Binder design against HspQ

The target is the bacterial heat shock protein HspQ.

Target sequence: MFAPGQLIQHLRFGYRGVIMDVDPTFQLTDEWYEQVARSRPPRDKPWYHVLVHDSDAITYVAERNLASDPSQEPIRHPVLSQFFDEFRDGRYCSSRSIN

Starting binder sequence: MISLSELLRAFIAAFRRARRSGRRRDWRRAFRLLVELQFRAARSRDEDERARVAQEAHEARARFFSGFARTGRAADIARAFDYDPRLND

Predicted complex (target, then binder):
Amino acid sequence: MFAPGQLIQHLRFGYRGVIMDVDPTFQLTDEWYEQVARSRPPRDKPWYHVLVHDSDAITYVAERNLASDPSQEPIRHPVLSQFFDEFRDGRYCSSRSIN
Amino acid sequence: MISLSELLRAFIAAFRRARRSGRRRDWRRAFRLLVELQFRAARSRDEDERARVAQEAHEARARFFSGFARTGRAADIARAFDYDPRLND
């Protein structure tokens, strides 16, 4: 299970990113799942909102398709500073209250 | 059912709110609207509407992300909304 600020790698598509937020279970529609979640990952496990490295994309991804990012390098994303204000020991942290 | 244009405007409003507040709940709402917009745009059969929405989205993204790596072109709705099924899953 990943937490906000953790760096991850998408195992199917290879992109890096940082966890922005966590849904304990799948929260979009059945129709979206049928059309978009092509690997058919479990809905009863966590899904994550991810800020994609070197992109303005924010993606919704299943836990099964993620691993810890082995590089531990910083992420570039246009809204990163909205959520985090420090990068330390391979993860992002915030001194603010988390909503 | 609201139109693609109405859904885009709802997303833009939610995005502006999220940027002002910085709250994760506001970003979650903006994100859910973006995903819904991307999903409906990919399934729309009205090519003229898709083209208009793609252009408006491209212009909005350019304003929001000025100076950062900008992607997508007006005629590519998937790039304008960063819709690629391989990125979500």

Every structure and effect described here comes from computational prediction rather than measurement.

Step 1. Consider Arg24Lys + Arg61Val + Leu87Ile, which is predicted to worsen binding. In the starting binder, Arg24 rests against target Phe83, Ile98 and Asn99, Arg61 forms a salt bridge with target Asp56, and Leu87 lies on target Tyr15. Valine cannot supply that salt bridge, but the variant has no reliable placement, so the cause is unresolved. The starting design remains the current lead.

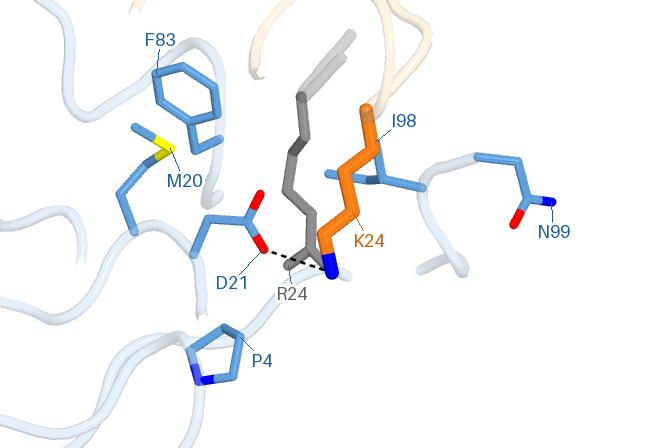
Arg24Lys near target Phe83, Ile98 and Asn99, with the old side chain gray, the new one orange and target residues blue. The close-ups each come from a single predicted structure, whose polar contacts are dashed; the text goes by what most predictions agree on, which may be fewer bonds.

Step 2. The Trp27Tyr + Ala80Ser variant has much stronger predicted binding than the current lead. On binder helix 2, Trp27 touches target Ile58, Val79, Gln82 and Phe83. The smaller tyrosine keeps the last two and adds a hydrogen bond to Gln82. On helix 4, Ser80 hydrogen-bonds to target Asp56, where alanine has no lasting contact. Either new polar bond could explain the gain, and both changes are carried forward.

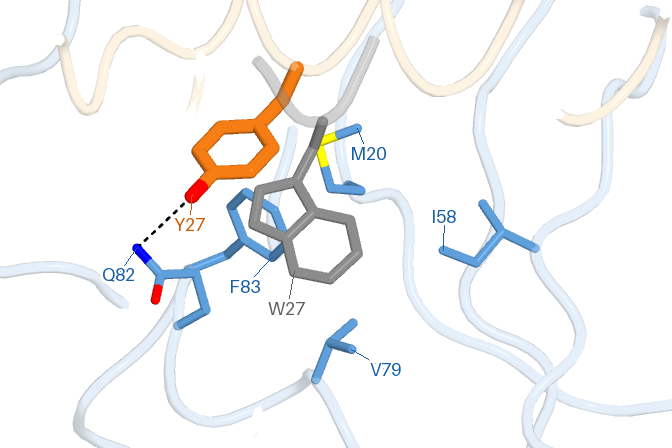
Trp27Tyr among target Ile58, Val79, Gln82 and Phe83.

Step 3. Met1Arg + Ala10Leu + Asp84Ser improves predicted binding. At the binder's N-terminus, Arg1 turns a glancing contact with target Glu31 into a salt bridge. Ser84 brushes target Asp56, Ala57 and Thr59, and losing a negative charge near Asp56 may help. Binder position 10 stays clear of the target. The credit cannot be divided, and all three changes join the current lead.

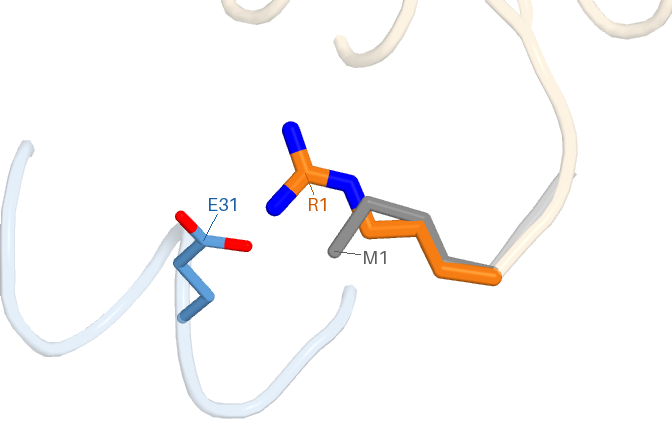
Met1Arg beside target Glu31.

Step 4. Predicted binding after Arg1Ala + Asp89Arg is about the same. Ala1 gives up the salt bridge to target Glu31. At the binder's C-terminus, Arg89 replaces a salt bridge to target Arg12 with a nearby like charge, yet keeps its backbone hydrogen bonds to target His10, Tyr60 and Asn65. Unless the changes offset each other, neither salt bridge seems essential. The current lead stays.

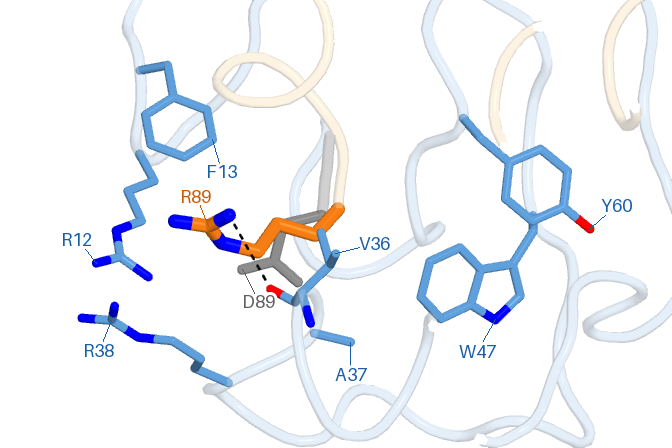
Asp89Arg near target Arg12, Phe13, Val36 and Tyr60.

Step 5. Relative to the current lead, Phe68Leu + Asn88Ser is predicted to bind far worse. Binder loop residue Phe68 lies against target Asp56 and Pro78, while leucine holds neither. Ser88 preserves asparagine's contact with target Trp32 and its hydrogen bond to the target Tyr60 backbone, making the lost ring the likelier cause. Binder Arg28 also loses its salt bridge to target Asp23. Neither change is kept.

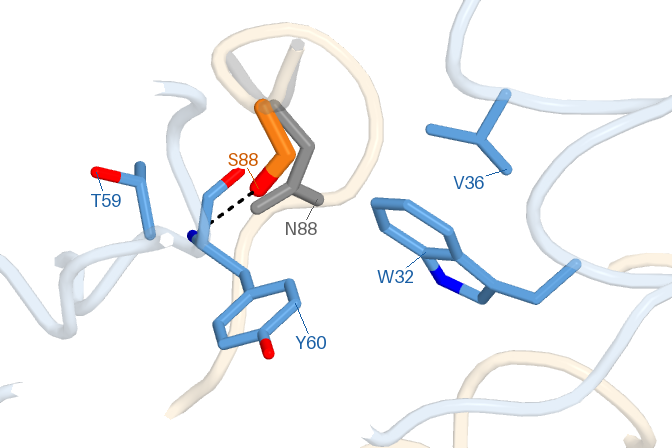
Asn88Ser near target Trp32, Thr59 and Tyr60.

Step 6. Consider Arg24Glu + Phe31Asp + Glu36Lys, which is expected to worsen binding greatly. All three sit on binder helix 2. In the current lead, Arg24 hydrogen-bonds to the backbone of target Met20 and Phe83, Phe31 nestles against target Met20, Ile58 and Phe83, and Glu36 hydrogen-bonds to target Thr29. Two charge reversals and an acid on a hydrophobic patch could each be costly. The variant finds no dependable pose and is dropped.

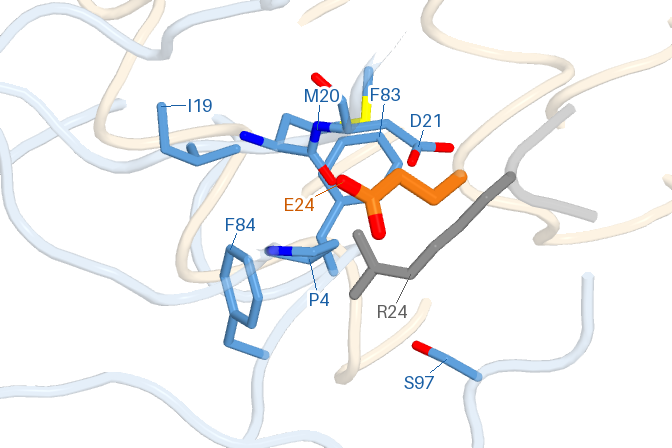
Arg24Glu, overlaid on the earlier design's pose, near target Met20, Asp21 and Phe83.

Step 7. For Arg1Met + Val35Thr + Ser80Ala, predicted binding is much weaker than that of the current lead. Binder Val35 touches target Leu28, Trp32 and Tyr60, whereas the similarly shaped but polar threonine retains only Trp32. Ala80 loses the hydrogen bond to target Asp56, and Met1 the salt bridge to target Glu31. Step 4 tolerates losing that bridge, so positions 35 and 80 are more suspect. The changes are discarded.

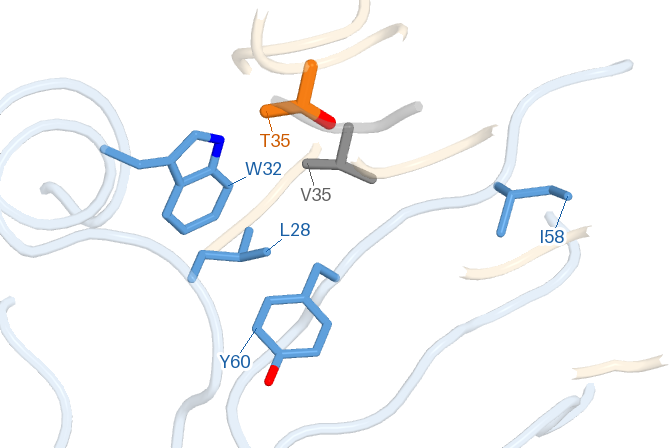
Val35Thr near target Leu28, Trp32 and Tyr60.

Step 8. Phe31Val + Leu87Gln sharply weakens predicted binding. Valine is hydrophobic but may be too short to cover target Met20, Ile58 and Phe83 as binder Phe31 does. Glutamine puts a polar amide where binder Leu87 meets target Tyr15 and Thr59. Without a trustworthy pose these remain inferences, and the current lead stands.

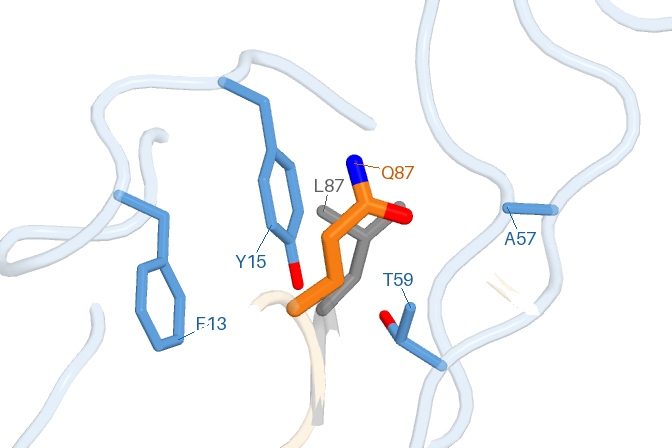
Leu87Gln near target Phe13, Tyr15 and Thr59.

Step 9. Predicted binding after Arg24Phe + Leu87Glu is far weaker. A phenyl ring cannot donate the hydrogen bonds that binder Arg24 offers the target backbone, and glutamate brings a charge to the binder's contact with the target Tyr15 ring. No reliable complex emerges to separate these possibilities. Both changes are dropped.

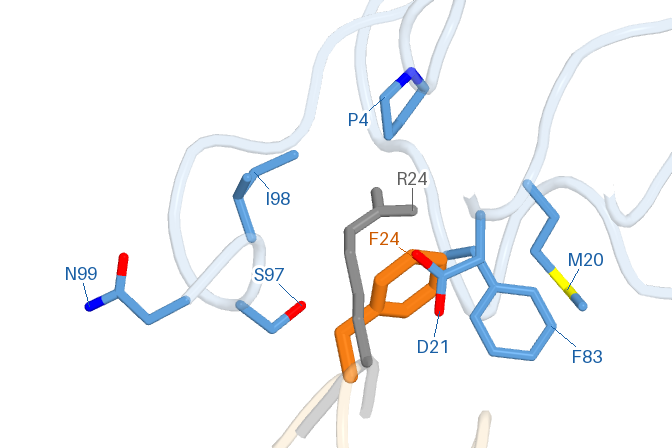
Arg24Phe near target Met20, Asp21 and Phe83.

Step 10. Relative to the current lead, Phe39Asn + Asp89Ser is expected to bind much worse. Phe39, on binder helix 2, covers target helix residues Glu31, Trp32, Gln35 and Val36, a broad surface for a small polar asparagine. The variant's placement is uncertain, but position 89 accepts arginine in step 4, which points tentatively to the loss of Phe39. The current lead is retained.

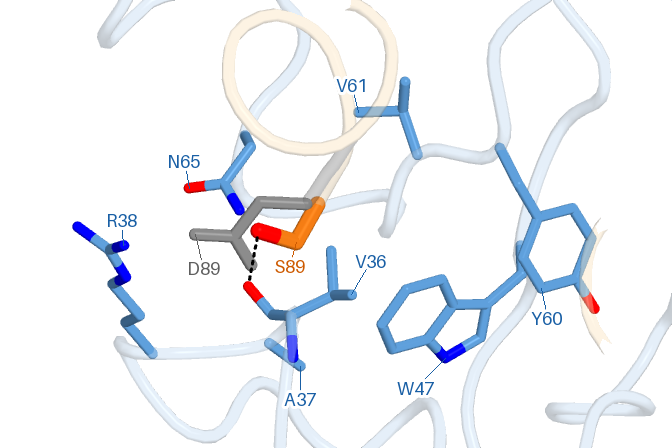
Asp89Ser near target Ala37, Arg38, Tyr60 and Asn65.

Step 11. Consider Arg24Gly + Glu36Ser, which is predicted to worsen binding severely. Glycine removes the side chain that bonds to the target Met20 and Phe83 backbone, and it may loosen binder helix 2. Serine probably cannot match binder Glu36 in reaching target Leu28, Thr29 and Trp32. The variant has no convincing pose and is set aside.

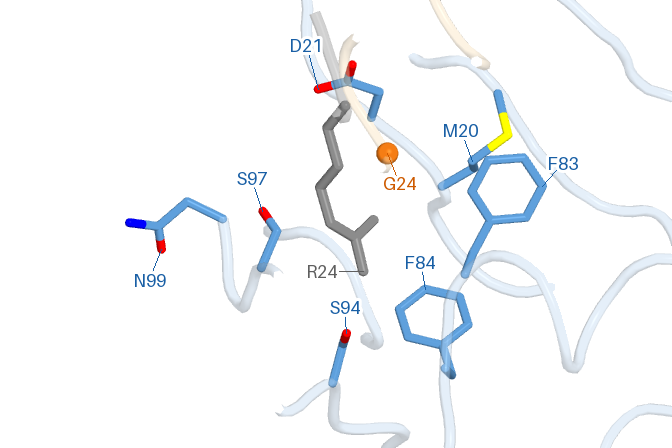
Arg24Gly near target Met20, Asp21 and Phe83.

Step 12. The Tyr27Phe + Ser80Ala variant shows far weaker predicted binding than the current lead. Each change removes one hydroxyl from the binder. Phe27 still leans on target Phe83 as tyrosine does, but Ala80 loses the hydrogen bond to target Asp56. This echoes step 7 and suggests that Ser80 matters, although binder Arg28 also loses its hold on target Asp23 and His49. Both hydroxyls stay.

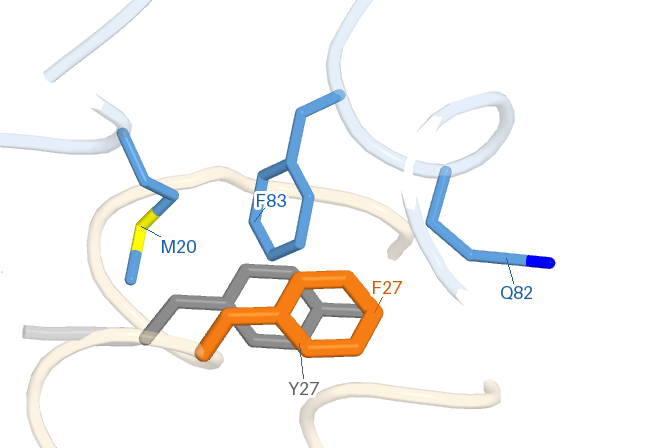
Tyr27Phe near target Met20, Gln82 and Phe83.

Step 13. Arg25Ser + Asn88Ser improves predicted binding. Binder position 25 only grazes the target with either residue. Ser88 keeps the contact with target Trp32 and the bond to the target Tyr60 backbone, and rests on Tyr60 instead of Thr59. Nearby, binder Ser84 gains a hydrogen bond to the target Ile58 backbone, so the tail may be seated better. Both changes are carried forward, and the result supports Phe68Leu as the liability in step 5.

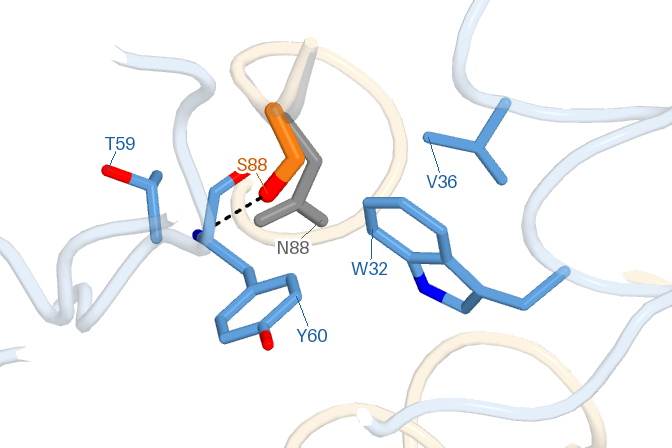
Asn88Ser beside target Trp32, Val36, Thr59 and Tyr60.

Step 14. Predicted binding after Phe65Asn + Leu87Ile + Asp89Glu is much weaker. Binder loop residue Phe65 lies on target Val79 and Gln82, and asparagine loses both. Ile87 keeps target Tyr15 and adds Phe13 and Thr59, while Glu89 keeps the backbone bonds and pairs with target Arg12. With the tail's contacts largely intact, the missing ring is the likeliest cause. The current lead is unchanged.

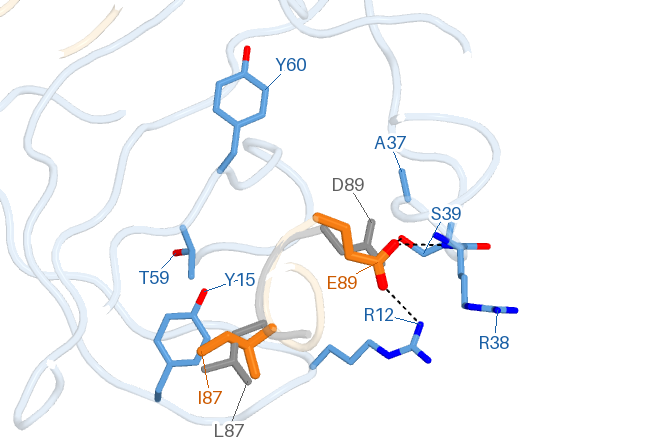
Asp89Glu and Leu87Ile near target Arg12, Tyr15, Thr59 and Tyr60.

Step 15. Relative to the current lead, Ala62Arg + Pro85Ile is predicted to bind far worse. Position 62, on binder helix 3, has no persistent target contact either way, and Ile85 touches target Val36 more firmly than proline does. These contacts do not explain the drop. Binder Arg28 loses target Asp23 and His49, perhaps through a shift in the binder's shape. Neither change is kept.

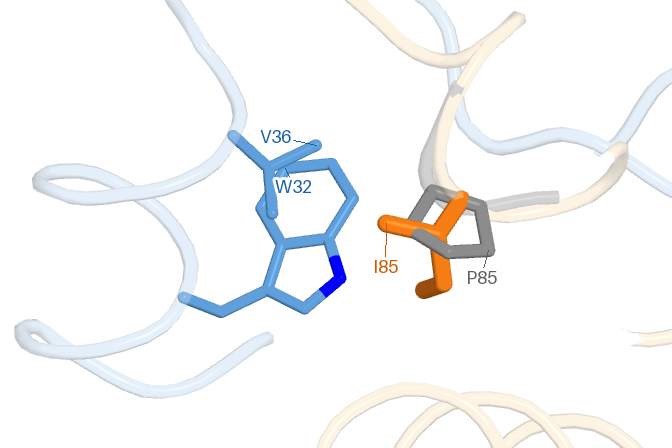
Pro85Ile near target Trp32 and Val36.

Step 16. Consider Arg28Leu + Glu36Ala + Phe68Leu, which is expected to worsen binding markedly. Binder Arg28 forms salt bridges with target Asp21 and Asp23, an acidic pair that leucine cannot complement. Alanine lacks the group that bonds to target Thr29, and Leu68 removes the ring lying on target Asp56, Pro78 and Val79. Any of these could account for the lack of a reliable pose. The variant is dropped.

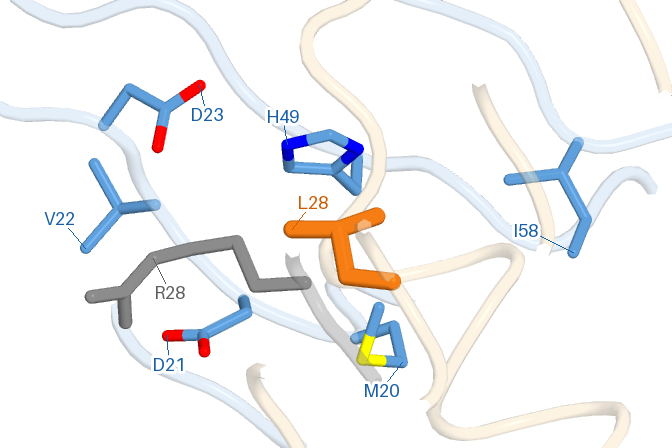
Arg28Leu, overlaid on the earlier design's pose, near target Asp21, Asp23 and His49.

Step 17. For Glu59Asp + Ser80Ala + Ser88Asn, predicted binding is far below that of the current lead. Binder position 59 stays off the target, and Asn88 returns to target Thr59 while keeping its bond to the target Tyr60 backbone. Ala80 again forfeits the hydrogen bond to target Asp56, a plausible cause shared with steps 7 and 12. The current lead stays.

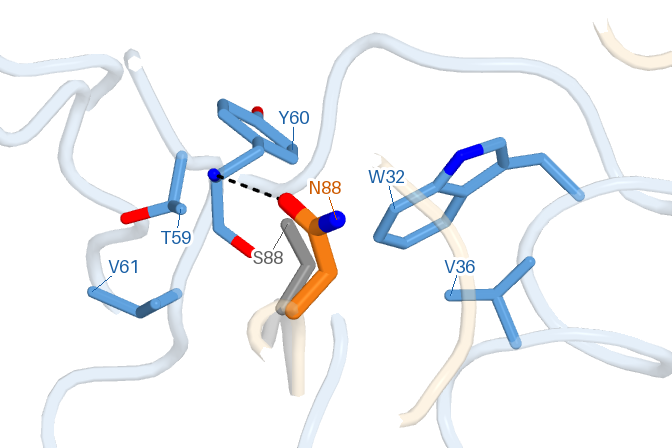
Ser88Asn near target Trp32, Thr59 and Tyr60.

Step 18. Arg29His + Glu47Arg has little effect on predicted binding. These positions, on binder helices 2 and 3, make no lasting target contact before or after, which probably explains their tolerance. Binder Phe64 loses its contact with target Gln82 at no evident cost. The changes are not adopted.

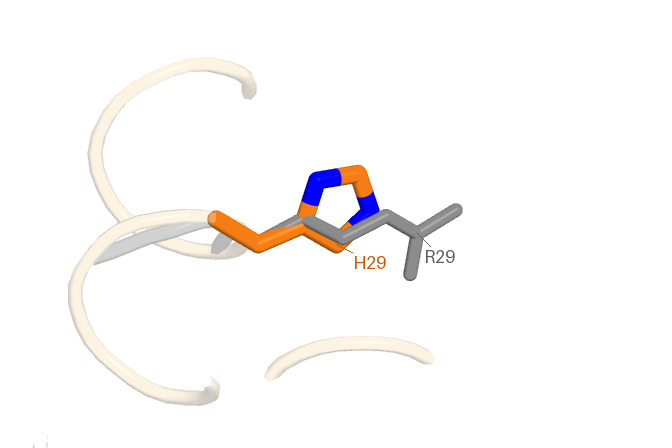
Arg29His, with no target residue close enough to be drawn.

The best design comes from step 13 and is predicted to bind far better than the start, with a confidently modelled interface. It carries Met1Arg + Ala10Leu + Arg25Ser + Trp27Tyr + Ala80Ser + Asp84Ser + Asn88Ser.

Final binder sequence: RISLSELLRLFIAAFRRARRSGRRSDYRRAFRLLVELQFRAARSRDEDERARVAQEAHEARARFFSGFARTGRAADIARSFDYSPRLSD

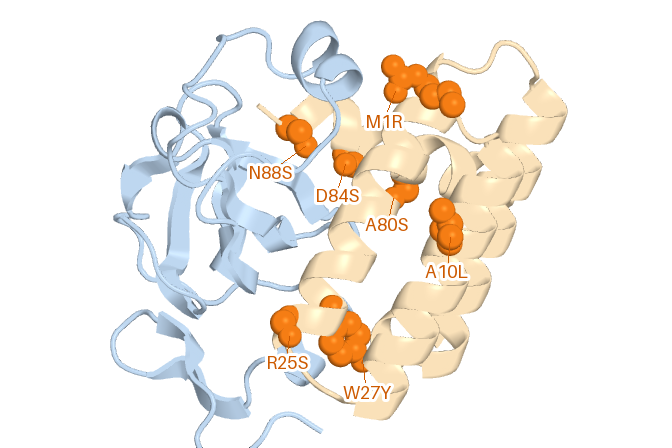
The final complex, with the target pale blue, the binder pale orange and side chains that differ from the start as orange spheres.

No change is tested alone, so individual roles are inferred. On binder helix 2, the predictions favor aromatic Tyr27 and Phe31 against the target patch around Phe83, with Val35 and Phe39 against target Trp32. Around these they favor Arg24 for the target Met20 backbone, Glu36 for target Thr29, and Arg28 for target Asp21 and Asp23. The bridge from Arg28 to Asp23 disappears in every much weaker variant that still has a pose.

Beyond that helix, they favor binder Phe65 and Phe68 over the target surface from Pro78 to Gln82, and a hydroxyl at binder position 80 for target Asp56. The binder's tail is best served by serines at 84 and 88, hydrophobic Leu87 against target Tyr15, and a terminal residue whose backbone bonds to target His10, Tyr60 and Asn65. Charge appears flexible at binder positions 1, 29, 47 and 89.

The predictions argue against shrinking the binder's contacting phenylalanines, putting polar groups at its hydrophobic contacts, removing the Ser80 hydroxyl, or replacing Arg24, Arg28 or Glu36.